# Side-chain replacements in a nanobody against a bacterial acyl-CoA-binding protein

The starting nanobody sits on a mostly helical face of a bacterial acyl-CoA-binding protein. All structures and binding effects here are computed, not measured.

Target: MSDLASLFQTAQDEVVKLNDAPDVQTKLKLYALFKQASEGDVSGDRPGAINFVAQAKYDAWAKLKGVSSDGAKQQYIDLVEELKRNDS

Starting nanobody: QVQLQESGGGLVQAGGSLRLSCAASGNIDSDSAMGWYRQAPGKERELVAGILSDDNIRYADSVKGRFTISRDNAKNTVYLQMNSLKPEDTAVYYCAVTQDIRGDFAKDYSYWGQGTQVTVSS

Folding the sequences together gives this model.
């Protein structure tokens, strides 16, 4: 496992242990970065309006189209480290 | 477990107003998404209004400008103010809450109320 892949996995484990949950906008960004890192560019049909939470998640992922897997992993790691520094 | 109790439905003349309330009890997160849905007989359930955050609120096109969703996080209650009601607004209205299970939107779970009838007569 590469150092980047190991750090990405560690960040995923740590983010769910934060004392202060991130706000909705930050959670959407974390979700999007995770999907881009793990699955690449957005795929599948945009969810229908009835599932508005799923639409918001899909749209956040779509904004990262073209970001490389390694780029997304690094951004995810950086965001989690920022959240840890600000955690109570 | 989250339990949802809708109230405020009833019979109203066209052009009238109603305010629906949905009180959530149990283990609910303050960042949960909350929404109002409706289903008329023989039709599919549709989103009426949803609130993901103060800056992320959605309305069906058919209700924009007439209905307003809001919430009171201290009471874990979501409201739907329905103005200028039309007979086509007649439906059972359902409250729903979607919780983020992990804190990172990777998984979520939705809870639904029993529904409250709204009938708009012409």
């Amino acid at each position: 496992m590469s150092d980047l892949a190991s750090l990405f996995q560690t960040a995923q484990d740590e983010v769910v242990k934060l004392n202060d949950a991130p706000d909705v906008q930050t959670k959407l960004k974390l979700y999007a970065l995770f999907k881009q890192a793990s699955e690449g560019d957005v795929s599948g049909d945009r969810p229908g309006a009835i599932n508005f939470v799923a639409q918001a998640k899909y749209d956040a992922w779509a904004k990262l189209k073209g970001v490389s897997s390694d780029g997304a992993k690094q951004q995810y790691i950086d965001l989690v480290e920022e959240l840890k520094r600000n955690d109570s | 477990q989250v339990q949802l109790q809708e109230s405020g439905g009833g019979l109203v003349q066209a052009g009238g107003s109603l305010r629906l309330s949905c009180a959530a009890s149990g283990n609910i997160d303050s960042d949960s998404a909350m929404g109002w849905y409706r289903q008329a007989p023989g039709k599919e359930r549709e989103l009426v209004a949803g609130i993901l955050s103060d800056d992320n609120i959605r309305y069906a096109d058919s209700v924009k400008g007439r209905f307003t969703i809001s919430r009171d996080n201290a009471k874990n209650t979501v409201y739907l103010q329905m103005n200028s009601l039309k007979p086509e607004d007649t439906a059972v209205y359902y409250c729903a809450v979607t919780q983020d299970i992990r804190g990172d939107f990777a998984k979520d779970y939705s809870y639904w109320g029993q529904g409250t009838q709204v009938t708009v007569s012409s």

Numbering runs sequentially along each chain. The binder's framework residues Y37, R45 and L47 cover target A49, I50 and F52. CDR2 meets target V24, F52 and Q55, while CDR1 and CDR3 bring acidic groups to target K27 and K57. Each step modifies the reference, the best design so far.

## Step 1: I51V/F105H

Binder I51 in CDR2 grazes target F52. F105 in CDR3 lies against target V24, K27, L28 and Y31, with a backbone hydrogen bond to K57. At first pass, the pair is predicted to hurt binding. V51 still grazes F52, but H105 finds no steady partner, and binder D100 loses its salt bridge to target K27. The disturbance seems centred on CDR3.

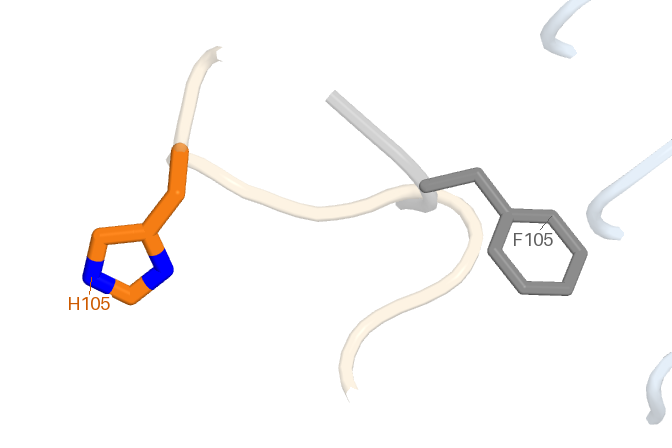
F105H, with the old binder overlaid on the new pose and no target residue close enough to draw; close-ups show old side chains gray, new ones orange and target residues blue. Only one of the repeated predictions is pictured each time, with dashes for its possible hydrogen bonds; the discussion ignores those that don't recur across predictions.

## Step 2: D100Y/F105M/D108Y

Binder D100 and D108, flanking F105 in CDR3, form salt bridges with target K27 and K57 respectively. Given these replacements, the model expects diminished binding. M105 keeps most of the phenylalanine's contacts, Y100 rests on target V53, and Y108 only brushes N51. Binder R58 gains a bridge to target D59, which apparently cannot repay those lost.

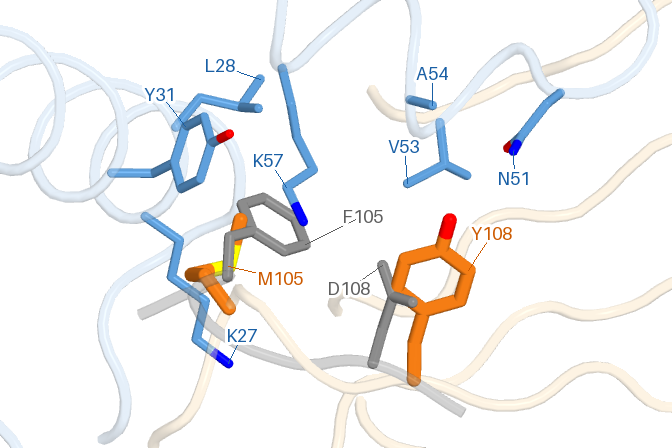
F105M and D108Y with target K27, L28, Y31, N51, V53 and K57.

## Step 3: S53D/D100Y/D108L

The same CDR3 aspartates change, along with CDR2's S53, which touches target V24. The predicted outcome is a large loss of affinity. No reliable pose emerges. Stripping partners from the lysines while putting charge beside a valine could explain this.

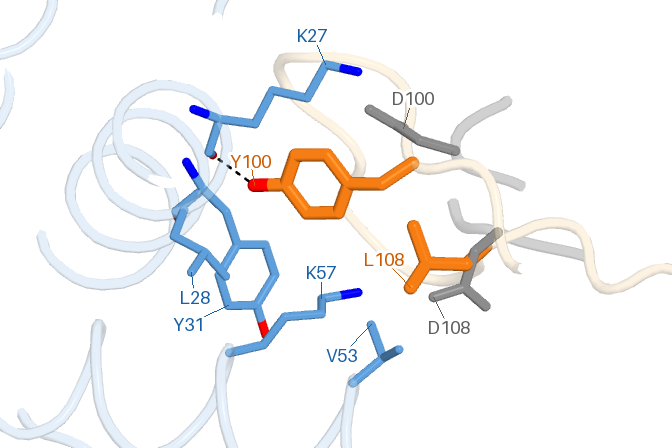
D100Y and D108L with target K27, L28, Y31, V53 and K57.

## Step 4: R58G/D100A/F105Y

Binder R58 in CDR2 lies on target F52 and hydrogen-bonds to Q55, near the like-charged R46. D100 and F105 both contact target K27. In the model, this variant seems to bind far less strongly than the reference. Its placement is uncertain, and with both loops altered, no single cause stands out.

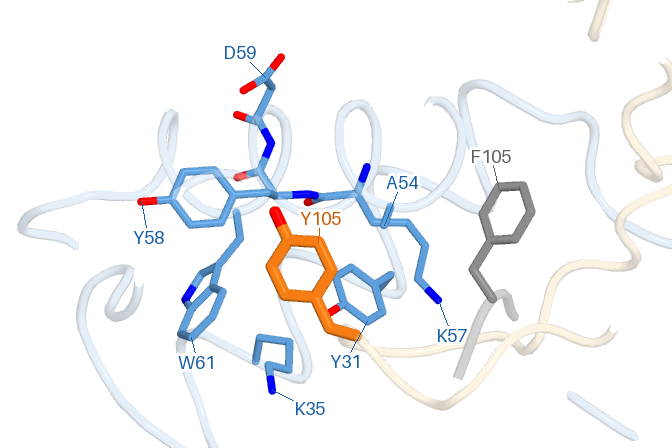
F105Y, overlaid on the earlier pose, with target Y31, K35, K57 and Y58.

## Step 5: G103D

Binder G103 in CDR3 just reaches target P22 and K27. Aspartate here may make the binder much less potent, according to the prediction. The model cannot settle on a pose. Despite the nearby lysine, the loop may need glycine's small size or backbone freedom.

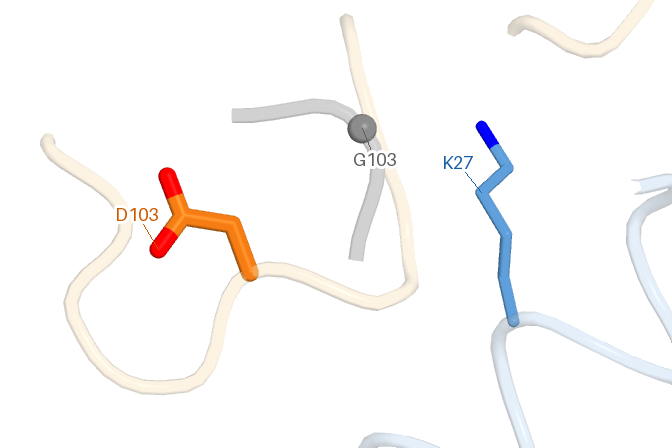
G103D, overlaid on the earlier pose, with target K27.

## Step 6: D31S/L52F/T98E

Binder D31 in CDR1 pairs with target K27, L52 in CDR2 touches target V24, and T98 in CDR3 touches target V53. With these replacements, the complex is expected to form far less readily. No convincing arrangement appears. A lost salt bridge, extra bulk and charge against a valine are all candidate causes.

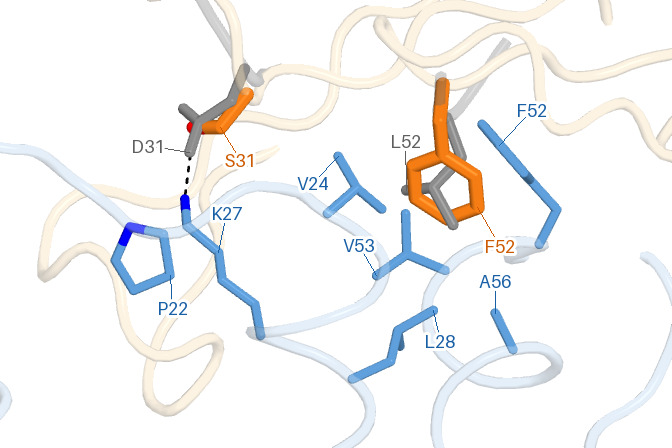
L52F and D31S with target P22, V24, K27, L28, F52, V53 and A56.

## Step 7: L52D/R58W/F105L

Binder L52 and F105 share target V24, while R58 contacts target F52 and Q55. A quick look at the prediction suggests badly hurt binding. The pose is unresolved. Aspartate seems ill suited to a nonpolar patch, though the other replacements may contribute.

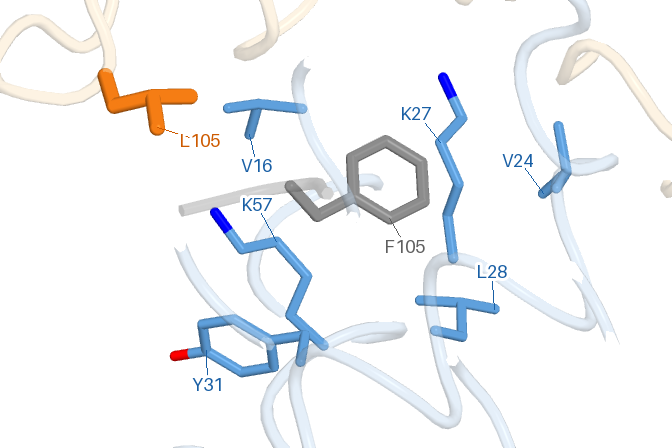
F105L, overlaid on the earlier pose, with target V16, V24, K27, L28, Y31 and K57.

## Step 8: F105H

This isolates the replacement of binder F105, which lies along target V24, K27, L28 and Y31. Given histidine alone, the model expects diminished binding. H105 shifts to target F34, its backbone bond to K57 disappears, and binder D100 again releases target K27. Histidine may pull the loop out of position, which could also account for step 1.

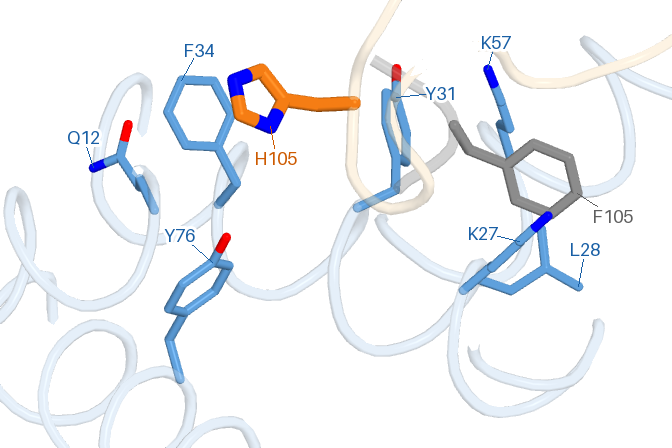
F105H with target K27, L28, Y31, F34 and K57.

## Step 9: T98S

Binder T98 rests against target V53, and serine removes just a methyl group. The forecast is a large drop in affinity. No dependable pose remains. The methyl may help seat CDR3, but no contacts are available to confirm that.

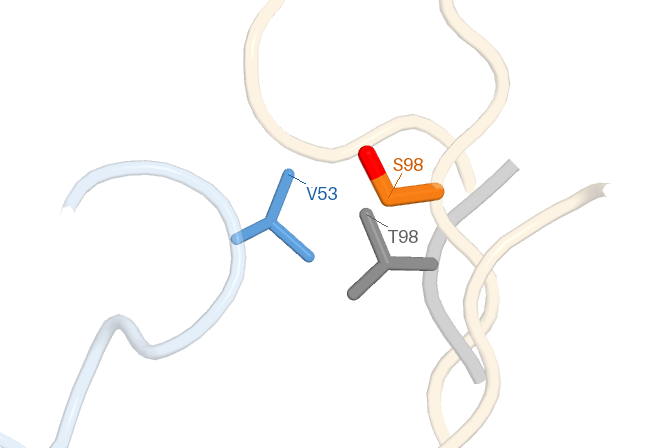
T98S with target V53.

## Step 10: A33P

Binder A33 in CDR1 touches target F52. The proline variant is modelled as binding more strongly than the reference. P33 reaches target V24 and V53 as well as F52. Binder D29 takes over D31's bridge to target K27, freeing D31 to hydrogen-bond to the V24 backbone. Proline probably adds nonpolar surface and stiffens the loop, outweighing contacts lost by binder S53 and R102. This becomes the reference.

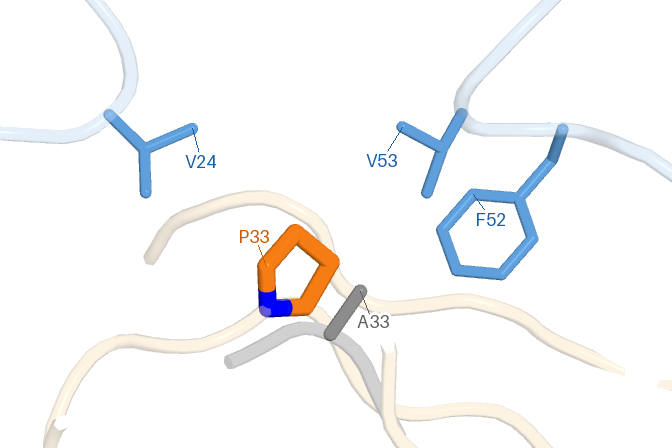
A33P with target V24, F52 and V53.

## Step 11: D31N/G50A/L52N

Binder D31 now bonds to target V24's backbone. In CDR2, G50 skims target F52, and L52 contacts target V24, L28, F52 and A56. These replacements may leave the binder far less potent, the model suggests. It finds no trustworthy pose. A polar amide in leucine's hydrophobic niche is one plausible, unisolated cause.

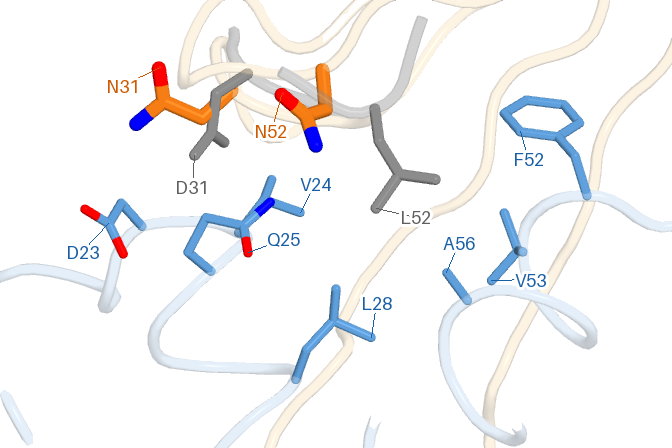
L52N and D31N with target V24, Q25, L28, F52, V53 and A56.

## Step 12: N56D/D104N

Binder N56 in CDR2 has no steady partner, and D104 in CDR3 lies on target V16. With both replaced, the complex is predicted to form more readily. D56 grazes target Q25 and N104 stays on V16. Binder L52 gains target V53, while D31 and P33 let go of V24. A neutral amide may suit the valine better than a charge, but the pair is never separated. Both carry forward.

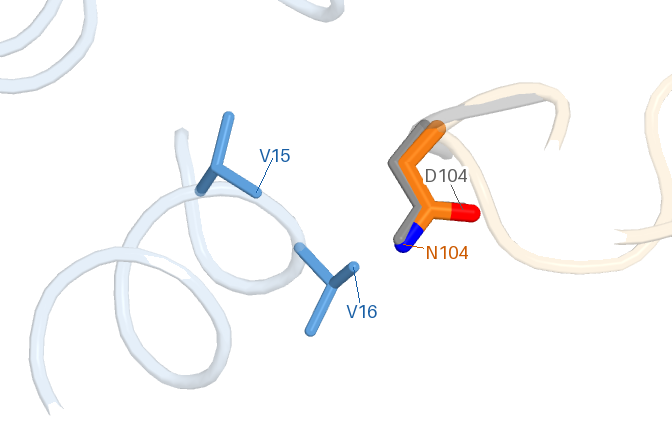
D104N with target V15 and V16.

## Step 13: S32A/L52I/F105G

Binder S32 in CDR1 makes no lasting contact. L52 touches target V24, F52, V53 and A56, and F105 touches target V24, K27 and L28. On a first look, the set is predicted to help binding. A32 remains unengaged, I52 keeps all but V24, and binder D31 and P33 regain that valine. G105 retains only the backbone bond to target K57, so the ring is dispensable in this setting. Perhaps the loops settle better, though no replacement earns individual credit. This is the new reference.

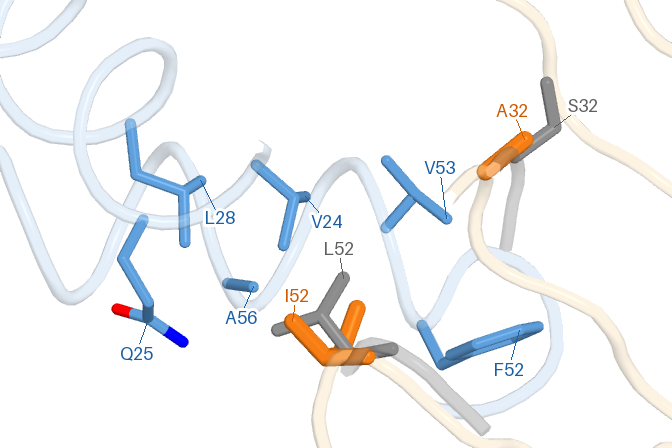
L52I and S32A with target V24, Q25, L28, F52, V53 and A56.

## Step 14: T98I/R102F/S110I

In CDR3, T98 contacts target V53, R102 brushes target V16, and S110 has no steady partner. Given this set, the model expects greatly diminished binding. I98 adds target F52, F102 meets V15 and K27, and I110 stays unengaged. Binder D100 loses target K27, which may outweigh the added packing.

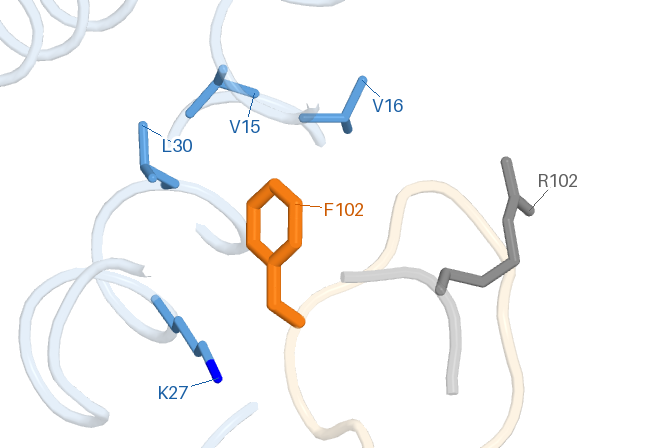
R102F, with the old binder overlaid on the new pose, and target V15, V16, K27 and L30.

## Step 15: T98Y

Binder T98, against target V53, becomes a large aromatic. The predicted outcome is essentially unchanged affinity. Y98 reaches target F52 too, with no contact lost elsewhere. The ring seems tolerated without benefit, and the reference keeps threonine.

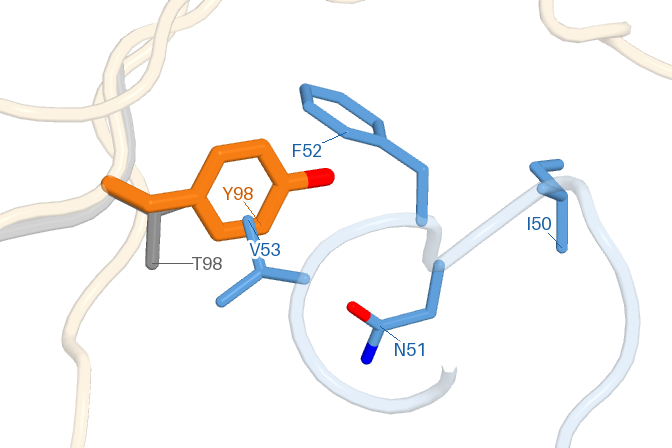
T98Y with target I50, N51, F52 and V53.

## Step 16: T98I

Isoleucine now replaces binder T98 beside target V53 with no accompanying change. This variant appears, by computation, to bind far less strongly than the reference. Like tyrosine, it touches target F52 and V53, but binder D100 loses target K27 and N104 loses V16. Its branched bulk may displace CDR3, which could also explain step 14.

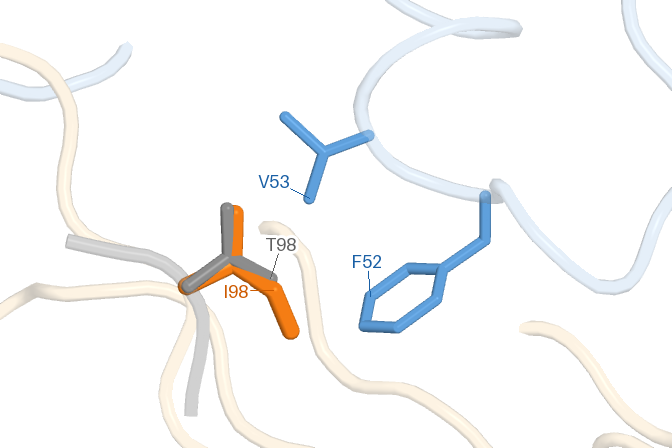
T98I with target F52 and V53.

## Step 17: D29L

Binder D29 in CDR1 forms a salt bridge with target K27. Leucine is predicted to make the binder much less potent. L29 only skims target A21 and K27, and binder D100's bridge also breaks. Binder R58 pairs with target D59, but leaving K27 without its acidic partners probably costs more.

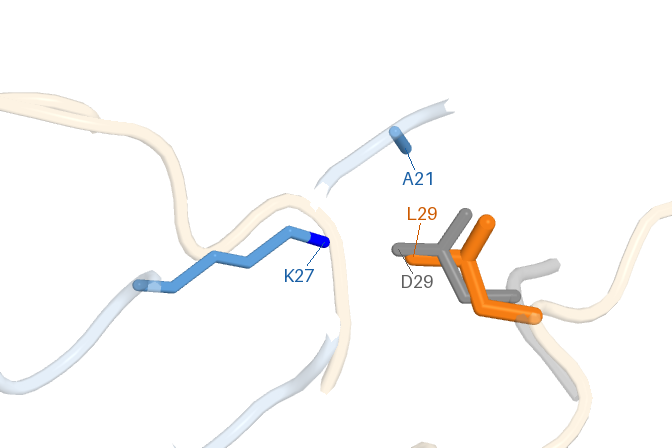
D29L with target A21 and K27.

## The final design and what the target wants

The best design carries S32A/A33P/L52I/N56D/D104N/F105G. Its interface is confidently modelled, and its predicted binding is far better than the start's.

Final nanobody: QVQLQESGGGLVQAGGSLRLSCAASGNIDSDAPMGWYRQAPGKERELVAGIISDDDIRYADSVKGRFTISRDNAKNTVYLQMNSLKPEDTAVYYCAVTQDIRGNGAKDYSYWGQGTQVTVSS

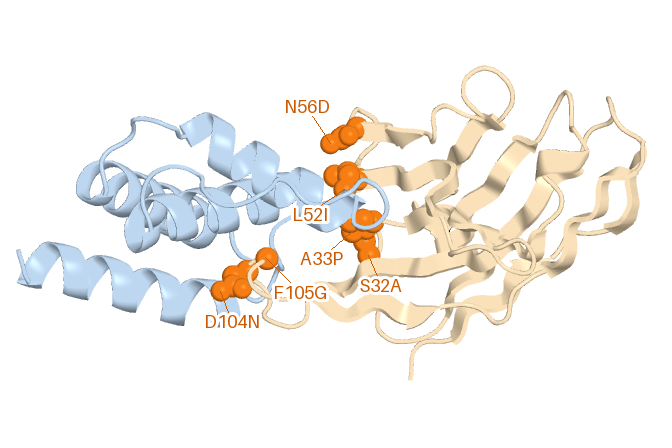
The final complex, with the target pale blue, the binder pale orange and side chains that differ from the start as orange spheres.

The predictions favor acidic partners for the target's lysines: binder D29 and D100 at K27, and D108 at K57. Every modelled pose that loses the D100 bridge fares worse, even when it adds nonpolar contacts.

They also favor compact hydrophobic side chains, binder P33 and I52, over target V24, F52, V53 and A56. Framework Y37 and L47 cover target A49, I50 and F52 in the final design, though neither is varied. Binder N104 lies on target V16, and position 105 can do without a side chain while its backbone still bonds to target K57.

In the binder, the predictions favor keeping G103 and threonine or tyrosine at 98. They argue against serine or isoleucine at 98, histidine at 105, leucine at 29 and, more tentatively, polar residues at 52.